# Nanobody design against a TSR2 homolog

Target, the pre-rRNA-processing protein TSR2 homolog from Strongyloidea: MASETVYPQEWKQVVDRVIVSWSGYQLGVDFSSGGPETLAKDEWFKEVVAEYIFTARGLKAEDLEDWLNNVLYTEFNLILEDDSVYPTAVFFLEALGYV

Starting nanobody: QVQLVESGGGLVQAGGSLRLSCAASGFTPRFARFHWYRQAPGKEREWVAAINGFVGSTHYADSVKGRFTISRDNAKNTVYLQMNSLKPEDTAVYYCNVEPYLPKDGDRTYWGQGTQVTVSS

Here is the predicted structure of the unmutated complex.
């Protein structure tokens, strides 16, 4: 895999902290909801989130929420029913503004 | 634009092997999910295998488990299907399909034109 990224490492660090603090998601990782490769998918998730948010134009919280739900379902077999996805999407977008 | 080109098909005797290739361009391979499908004459298109473009996690239809292996080479932006212990029932046109995660990389379903695999008894 190429290690070059289009986003600054400062942004990646923010994304990592948000995802590590995301209790509903982390519970899914703890129970291996993505199957045998869940830990590798966790590292991949941080990367794809960082790239999508950094490179998207006009991204709204609702769009990011839909996209997050799709990735969580498709790769992690995870549907978060704690209503946390939208607030997390809002937080990502607000955090991007300070990087 | 997303482009997929399959190759490696041909005629092989039952019990033989073939390796199909899908050369991909126009998207970031590690942020995509790749599939192989196949379609025999007069039959519906059937899912065969899938691989995540980064982690390499794989899934297989029951009919091919243990005989087929999907893999990827990110340096070449290419996905492979190694087909061993081929049976006449595996005769079909094989299609590569990609499902990009980043919207800038295109819609969620892109298909190649297919490559013919014919397994003779």

The site is mostly helical. Target Trp44, Val48, Tyr52, Trp67 and Val71 offer a hydrophobic surface, accompanied by the charges of target Glu37, Lys41, Glu47, Glu51 and Glu75. All three binding loops of the nanobody (CDR1, CDR2 and CDR3) reach it.

Every structure and effect on binding here is a prediction model's presumably reasonable guess, not a measurement. Numbering is sequential along each chain, with no antibody scheme, and residues belong to the nanobody unless marked as the target's. Each round starts from the best design so far.

## CDR2 and CDR3

Round 1. Would a variant with Phe54 to Gln, Tyr101 to Glu, Leu102 to Met and Pro103 to Arg be a stronger or a weaker candidate for binding?

Result: Far weaker, the prediction suggests, so the starting design stays. Originally, Phe54 and Tyr101 lie against target Trp44, Tyr101 hydrogen-bonds to target Glu75, and Leu102 and Pro103 meet target Tyr52. The variant cannot be placed reliably. Losing aromatic rings and bringing an acid toward target Glu75 are plausible causes, but no change is tested alone.

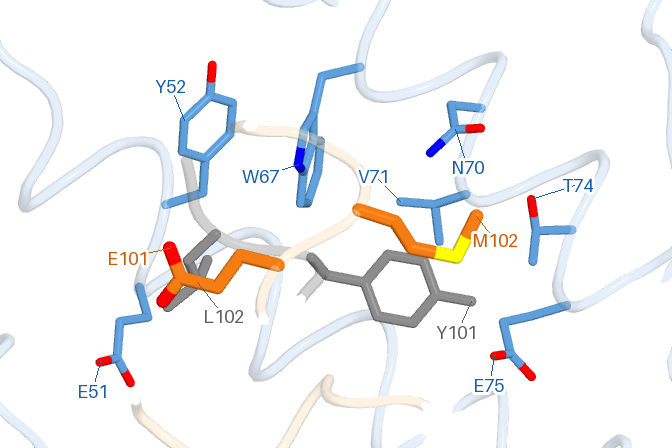
Tyr101 to Glu and Leu102 to Met, overlaid on the earlier pose, with old side chains gray, new ones orange and target residues, including Tyr52, Trp67 and Glu75, blue. Only one of the repeated predictions is pictured each time, with dashes for its possible hydrogen bonds; the discussion ignores those that don't recur across predictions.

Round 2. For binding, is Gly53 to Asp an upgrade or a downgrade?

Result: Neither; it is predicted to be a sideways move, and Gly53 stays. Neither residue makes a lasting contact with the target, which may be why the added charge matters little.

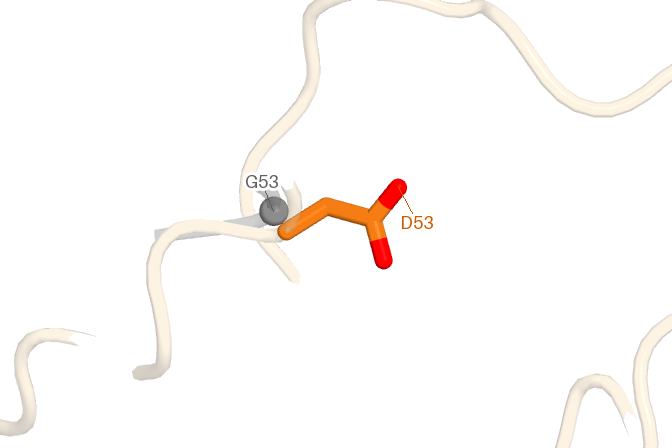
Gly53 to Asp, with no target residue near enough to draw.

## CDR1 and its partner loops

Round 3. Would Phe31 to Ile, Leu102 to Arg and Arg108 to Ala hurt how the nanobody sticks?

Result: Yes, they are predicted to hurt badly and are dropped. Phe31 normally rests on target Trp44, Glu47, Val48 and Glu51, and Leu102 on target Glu51 and Tyr52, while Arg108 has no steady partner. No dependable complex emerges afterward. Disrupted packing is a likely reason, though the blame cannot be divided.

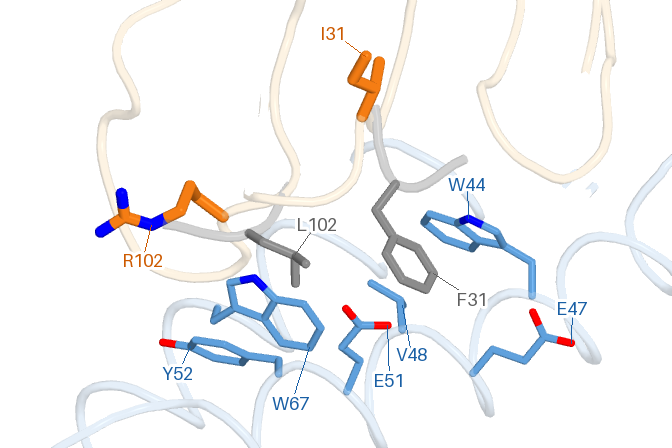
Phe31 to Ile and Leu102 to Arg, overlaid on the earlier pose beside target Trp44, Val48, Glu51 and Tyr52.

Round 4. Does Phe31 to Leu improve or worsen binding?

Result: It greatly worsens predicted binding, so Phe31 stays. Where the ring covered the target helix from Trp44 to Glu51, leucine yields no trustworthy arrangement. Leucine is also hydrophobic, so the size and flat shape of the ring probably matter.

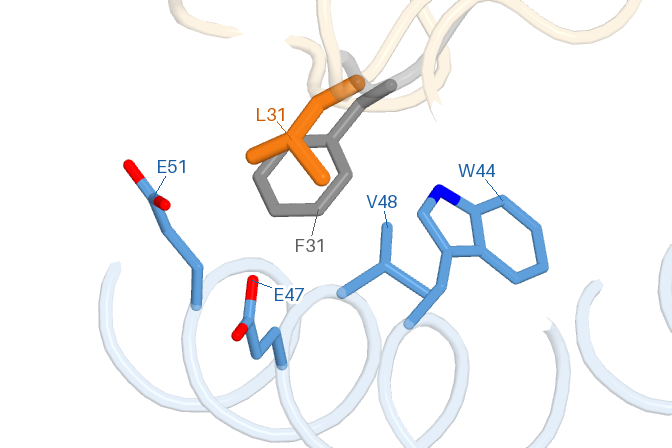
Phe31 to Leu beside target Trp44, Glu47, Val48 and Glu51.

Round 5. Is Arg30 to Tyr a change you would regret ordering?

Result: Probably; modelled binding gets much worse, and Arg30 stays. Arginine forms salt bridges with target Glu47 and Glu51, plus a backbone hydrogen bond to target Trp44. With tyrosine, the nanobody's placement is uncertain. A long, flexible, positive side chain seems to suit this acidic edge better than a neutral ring.

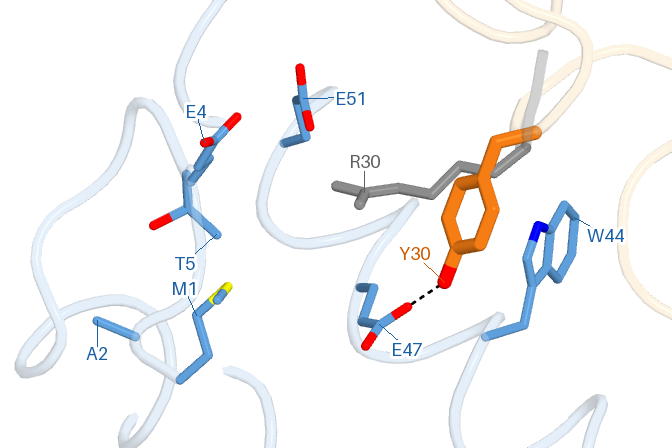
Arg30 to Tyr beside target Met1, Trp44, Glu47 and Glu51.

## The charged rim and the base of CDR3

Round 6. Would Asn52 to Lys make a stronger or a weaker candidate?

Result: A much weaker one, by prediction, and it is discarded. Asn52 hydrogen-bonds to target Glu75. Lysine might look like a natural partner for that acid, yet the variant finds no convincing fit. Arg33 already pairs with target Glu75, so another positive charge may be unwelcome there.

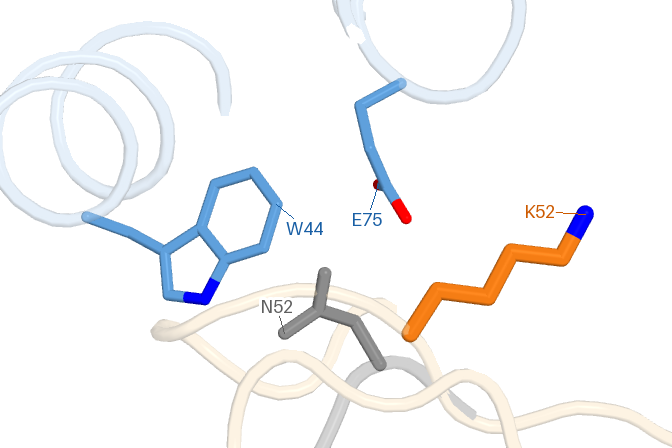
Asn52 to Lys, overlaid on the earlier pose beside target Trp44 and Glu75.

Round 7. Is Thr109 to Asn an upgrade or a downgrade for binding?

Result: A predicted upgrade, and it becomes the best design so far. Position 109 has no persistent target contact before or after, so direct contacts do not explain the gain. Leu102 newly reaches target Val48 and Trp67, which hints that CDR3 settles differently.

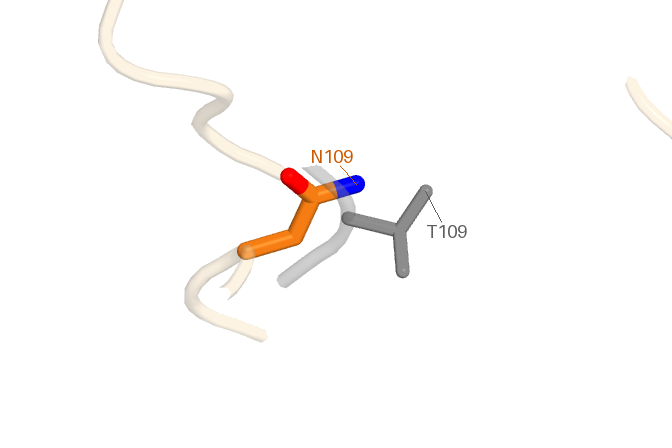
Thr109 to Asn, with no target residue close enough to show.

Round 8. Would Thr28 to Asp, Asn52 to Gln, Phe54 to Tyr and Ser57 to Asp hurt binding?

Result: No, they are actually expected to help, and all four carry forward. Asp57 keeps serine's contact with target Glu37 and adds a salt bridge to target Lys41. Gln52 trades the hydrogen bond to target Glu75 for packing against that residue and target Trp44. Tyr54 lies on the same tryptophan, as Phe54 did.

There are apparent costs: Asp28 and Asp57 approach the like charges of target Glu51 and Glu75, respectively, and Arg30 loses its salt bridges while regaining its backbone hydrogen bond. The new pairing and packing may outweigh these, but the credit belongs to the group.

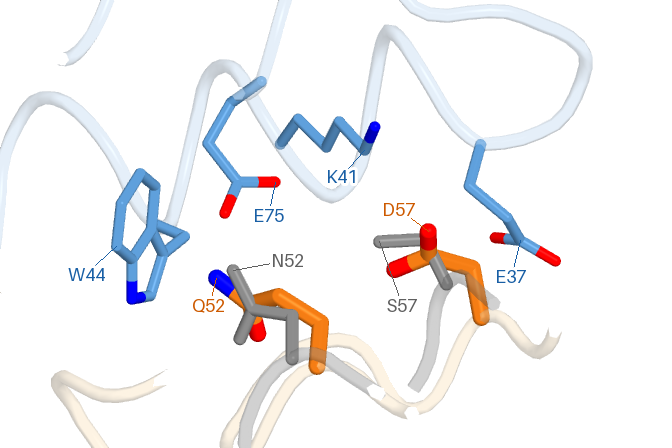
Ser57 to Asp and Asn52 to Gln beside target Glu37, Lys41, Trp44 and Glu75.

Round 9. Does Arg33 to Ala improve or worsen binding?

Result: It sharply worsens computed binding, so Arg33 stays. Arginine forms a salt bridge with target Glu75 despite sitting near the positive target Lys41. Alanine leaves no reliable complex, suggesting that the attraction is worth more than relief from the repulsion.

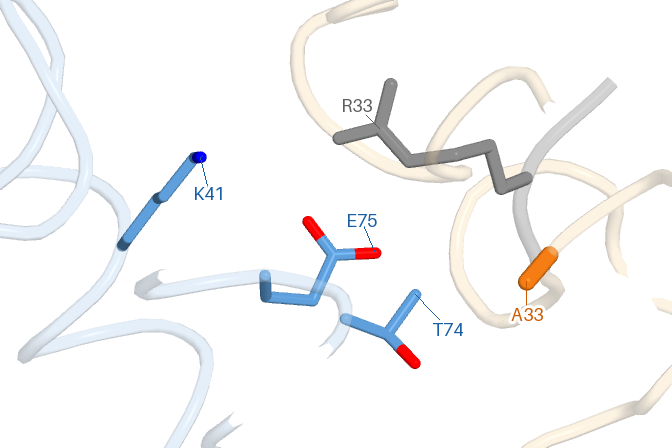
Arg33 to Ala beside target Lys41, Thr74 and Glu75.

## CDR3 and the aromatic patch

Round 10. Would you regret ordering Tyr101 to His?

Result: Probably; predicted binding is far worse, and Tyr101 stays. Histidine preserves the packing on target Trp44 and Glu75, the hydrogen bond to that glutamate and the backbone bond to target Trp67. It loses touch with target Val71. The smaller, more polar ring may fill this space poorly, although the contacts explain so large a drop only in part.

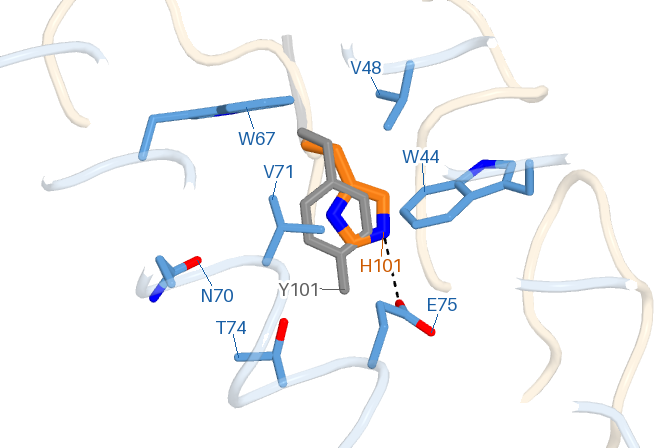
Tyr101 to His beside target Trp44, Trp67, Val71 and Glu75.

Round 11. Would the Pro103 to Ser variant be a stronger or a weaker candidate?

Result: Stronger, it seems from the model, and Ser103 is kept. Proline sits against target Tyr52, whereas serine only grazes it. Lys104 now meets that tyrosine and hydrogen-bonds to target Thr55, and Glu99 bonds to target Asn70. Asp28 and Phe31 both lose contact with target Glu51. Removing proline's rigidity may let its neighbors find better positions.

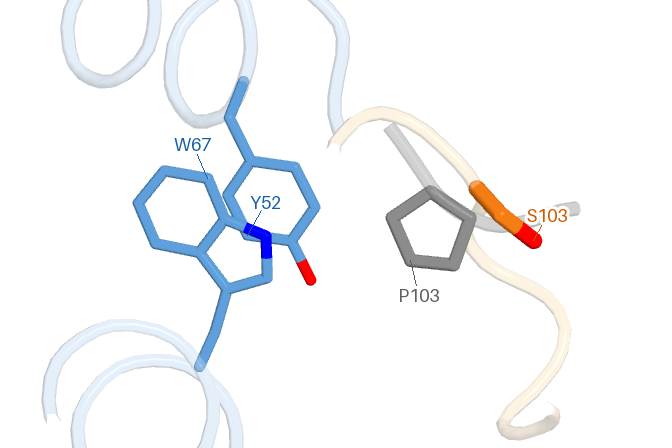
Pro103 to Ser beside target Tyr52 and Trp67.

Round 12. Is the combination of Asp57 to Asn, Glu99 to Ser, Tyr101 to Leu and Leu102 to Gly an upgrade or a downgrade?

Result: A large predicted downgrade, and it is set aside. The nanobody shifts on the target. Position 57 loses its salt bridge to target Lys41, positions 99 and 101 their hydrogen bonds to target Asn70 and Glu75, and position 102 its packing on target Glu51 and Tyr52. Leu101 finds hydrophobic partners, Asn57 bonds to the backbone of target Gly34, and Gly102's backbone bonds to target Asn70, but these apparently do not compensate.

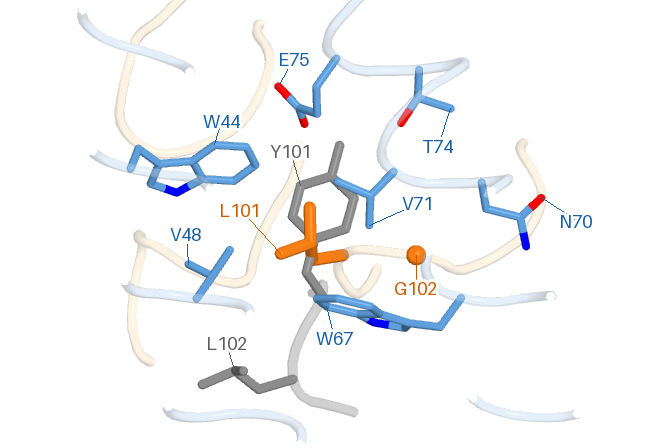
Tyr101 to Leu and Leu102 to Gly beside target Trp44, Val48, Trp67, Asn70 and Val71.

Round 13. Would Pro100 to Asp, Lys104 to Ser and Gly106 to Ser hurt how the nanobody sticks?

Result: No, they are predicted to help, and all three join the best design so far. None of the new residues holds a target contact, and Lys104's contacts with target Tyr52, Thr55 and Ala56 disappear. Elsewhere, Arg33 gains packing on target Thr74 and Glu75, while Phe31 exchanges target Trp44 for target Glu51. The contacts offer no clear explanation; an altered loop shape is one possibility.

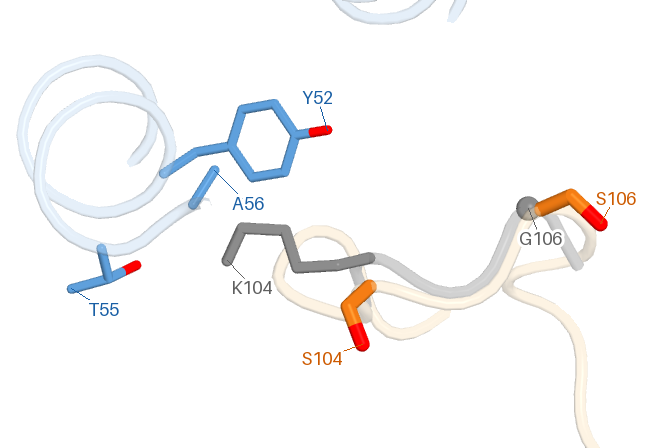
Lys104 to Ser and Gly106 to Ser beside target Tyr52, Thr55 and Ala56.

## Across the three loops

Round 14. Do Arg30 to Ile, Tyr54 to Trp and Tyr101 to Leu improve or worsen binding?

Result: They worsen it severely in the prediction and are not kept. Beforehand, Arg30 and Tyr54 both engage target Met1 and Trp44, and Tyr101 hydrogen-bonds to target Glu75. The variant has no well-defined placement. Lost polar groups and altered shapes could each contribute.

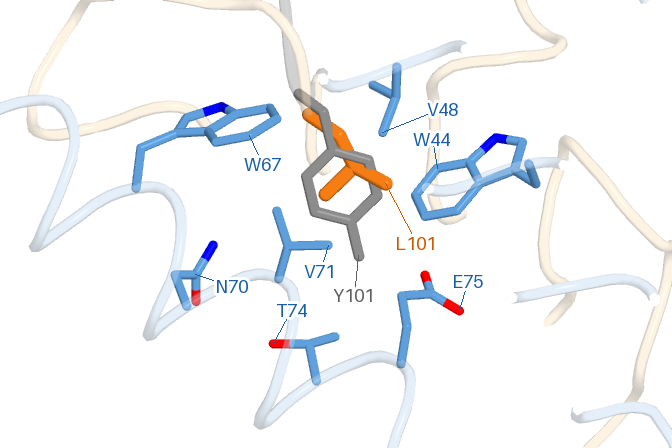
Tyr101 to Leu, overlaid on the earlier pose beside target Trp44, Trp67, Val71 and Glu75.

Round 15. Would you regret ordering Phe31 to Ser, Arg33 to Tyr, Val55 to Asp and Leu102 to Val?

Result: Probably; expected binding falls steeply, and the set is dropped. No credible complex remains to inspect. The changes remove Phe31's ring and Arg33's charge, both apparently important in earlier rounds, and shorten Leu102. They also put an acid where Val55 nestles among target Glu37, Ala40, Lys41 and Trp44, possibly a costly place to bury charge.

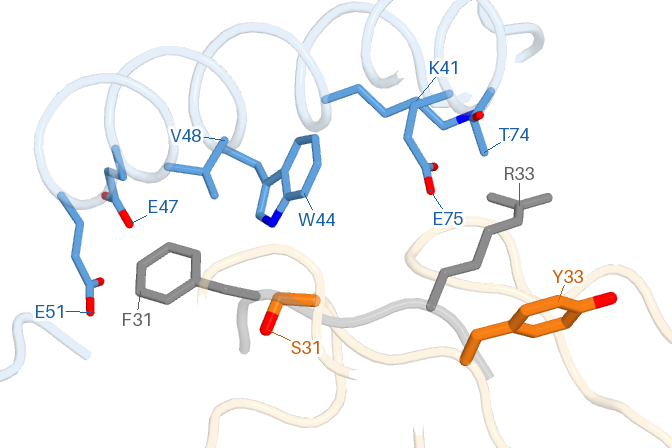
Arg33 to Tyr and Phe31 to Ser beside target Lys41, Trp44, Val48 and Glu75.

Round 16. Would Tyr54 to Ala, Asp57 to Glu, Tyr101 to Phe and Arg108 to Tyr give a stronger or a weaker candidate?

Result: A weaker one, as modelled, so the best design so far stands. Glu57 retains the salt bridge to target Lys41, and much of the packing survives. However, position 54 loses its hold on target Met1, and positions 101 and 108 lose hydrogen bonds to target Glu75 and Tyr52, respectively. Together these contacts seem to add something that the remaining packing cannot supply.

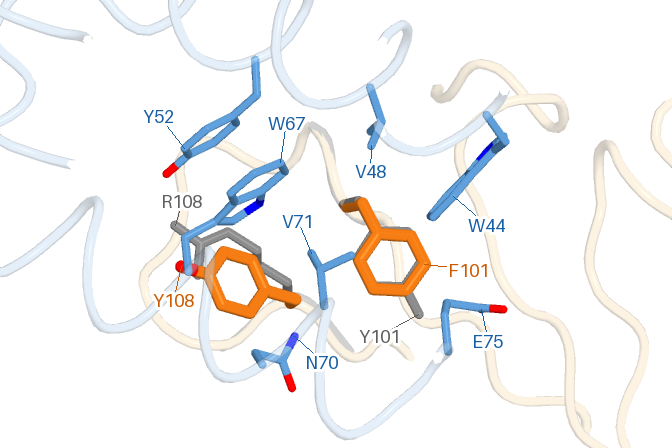
Tyr101 to Phe and Arg108 to Tyr beside target Trp44, Tyr52, Trp67 and Glu75.

Round 17. Are Arg30 to Trp, Leu102 to Trp and Arg108 to Met an upgrade or a downgrade?

Result: A major computed downgrade, and none is kept. Arg30 had engaged target Met1 and Trp44, Leu102 target Glu51 and Tyr52, and Arg108 target Tyr52 and Trp67. The variant cannot be positioned with confidence. Bulky tryptophans may crowd the interface, and losing positive charge may reduce attraction to this acidic target.

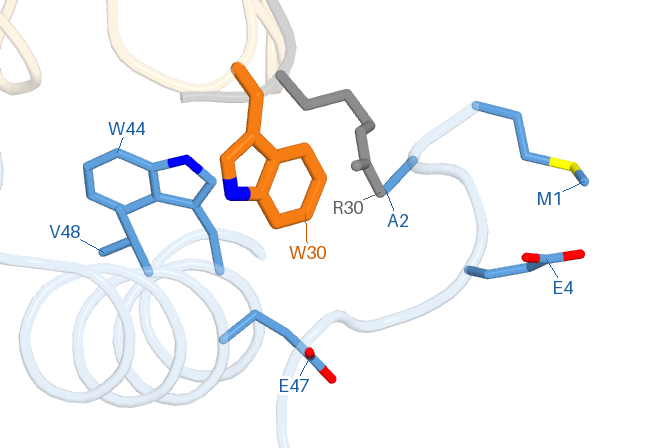
Arg30 to Trp beside target Met1, Glu4, Trp44 and Glu47.

Round 18. Would Gln52 to Arg hurt binding?

Result: Yes, it is predicted to hurt greatly, so Gln52 stays. Arginine gains a salt bridge to target Glu75 but gives up glutamine's contact with target Trp44 and presses against the positive target Lys41. Together with lysine in round 6, this suggests that a long, positive side chain fits poorly here even when it finds an acid.

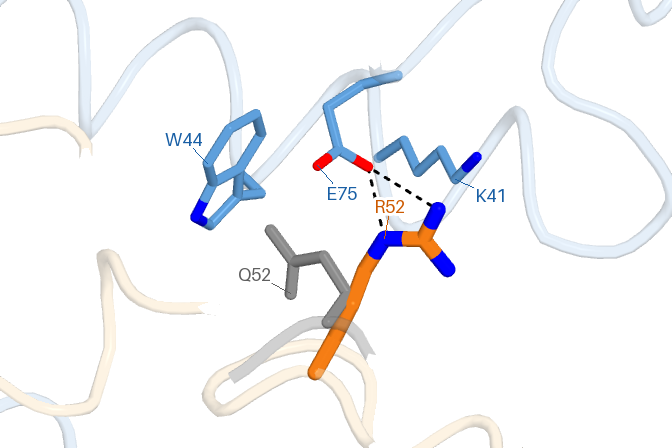
Gln52 to Arg beside target Lys41, Trp44 and Glu75.

## The whole interface

The overall best design comes from round 13: QVQLVESGGGLVQAGGSLRLSCAASGFDPRFARFHWYRQAPGKEREWVAAIQGYVGDTHYADSVKGRFTISRDNAKNTVYLQMNSLKPEDTAVYYCNVEDYLSSDSDRNYWGQGTQVTVSS

It carries Asp28, Gln52, Tyr54, Asp57, Asp100, Ser103, Ser104, Ser106 and Asn109. It is predicted to bind far better than the starting nanobody, with a confidently modelled interface.

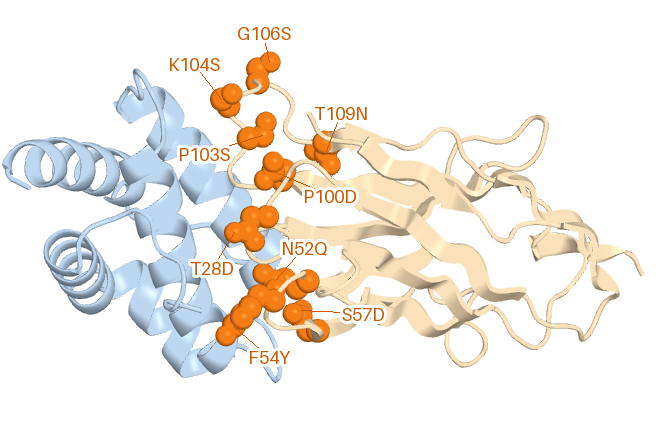
The final complex, with the target pale blue, the nanobody pale orange and side chains that differ from the start as orange spheres.

The predictions favor aromatic packing supported by well-placed charges. Single changes give the clearest evidence: a phenylalanine ring at 31 against the helix bearing target Val48, a tyrosine at 101 spanning target Trp44, Val71 and Glu75, an arginine at 33 paired with target Glu75, and an arginine at 30 beside target Trp44.

Grouped changes more tentatively support a neutral amide at 52, tyrosine at 54, aliphatic side chains at 55 and 102, and an acid at 57 facing target Lys41. Small polar residues in CDR3, notably Ser103 and Asn109, appear to help indirectly.

The predictions disfavor replacing Phe31 or Tyr101 with smaller side chains, removing Arg30 or Arg33, and placing a positive charge at 52.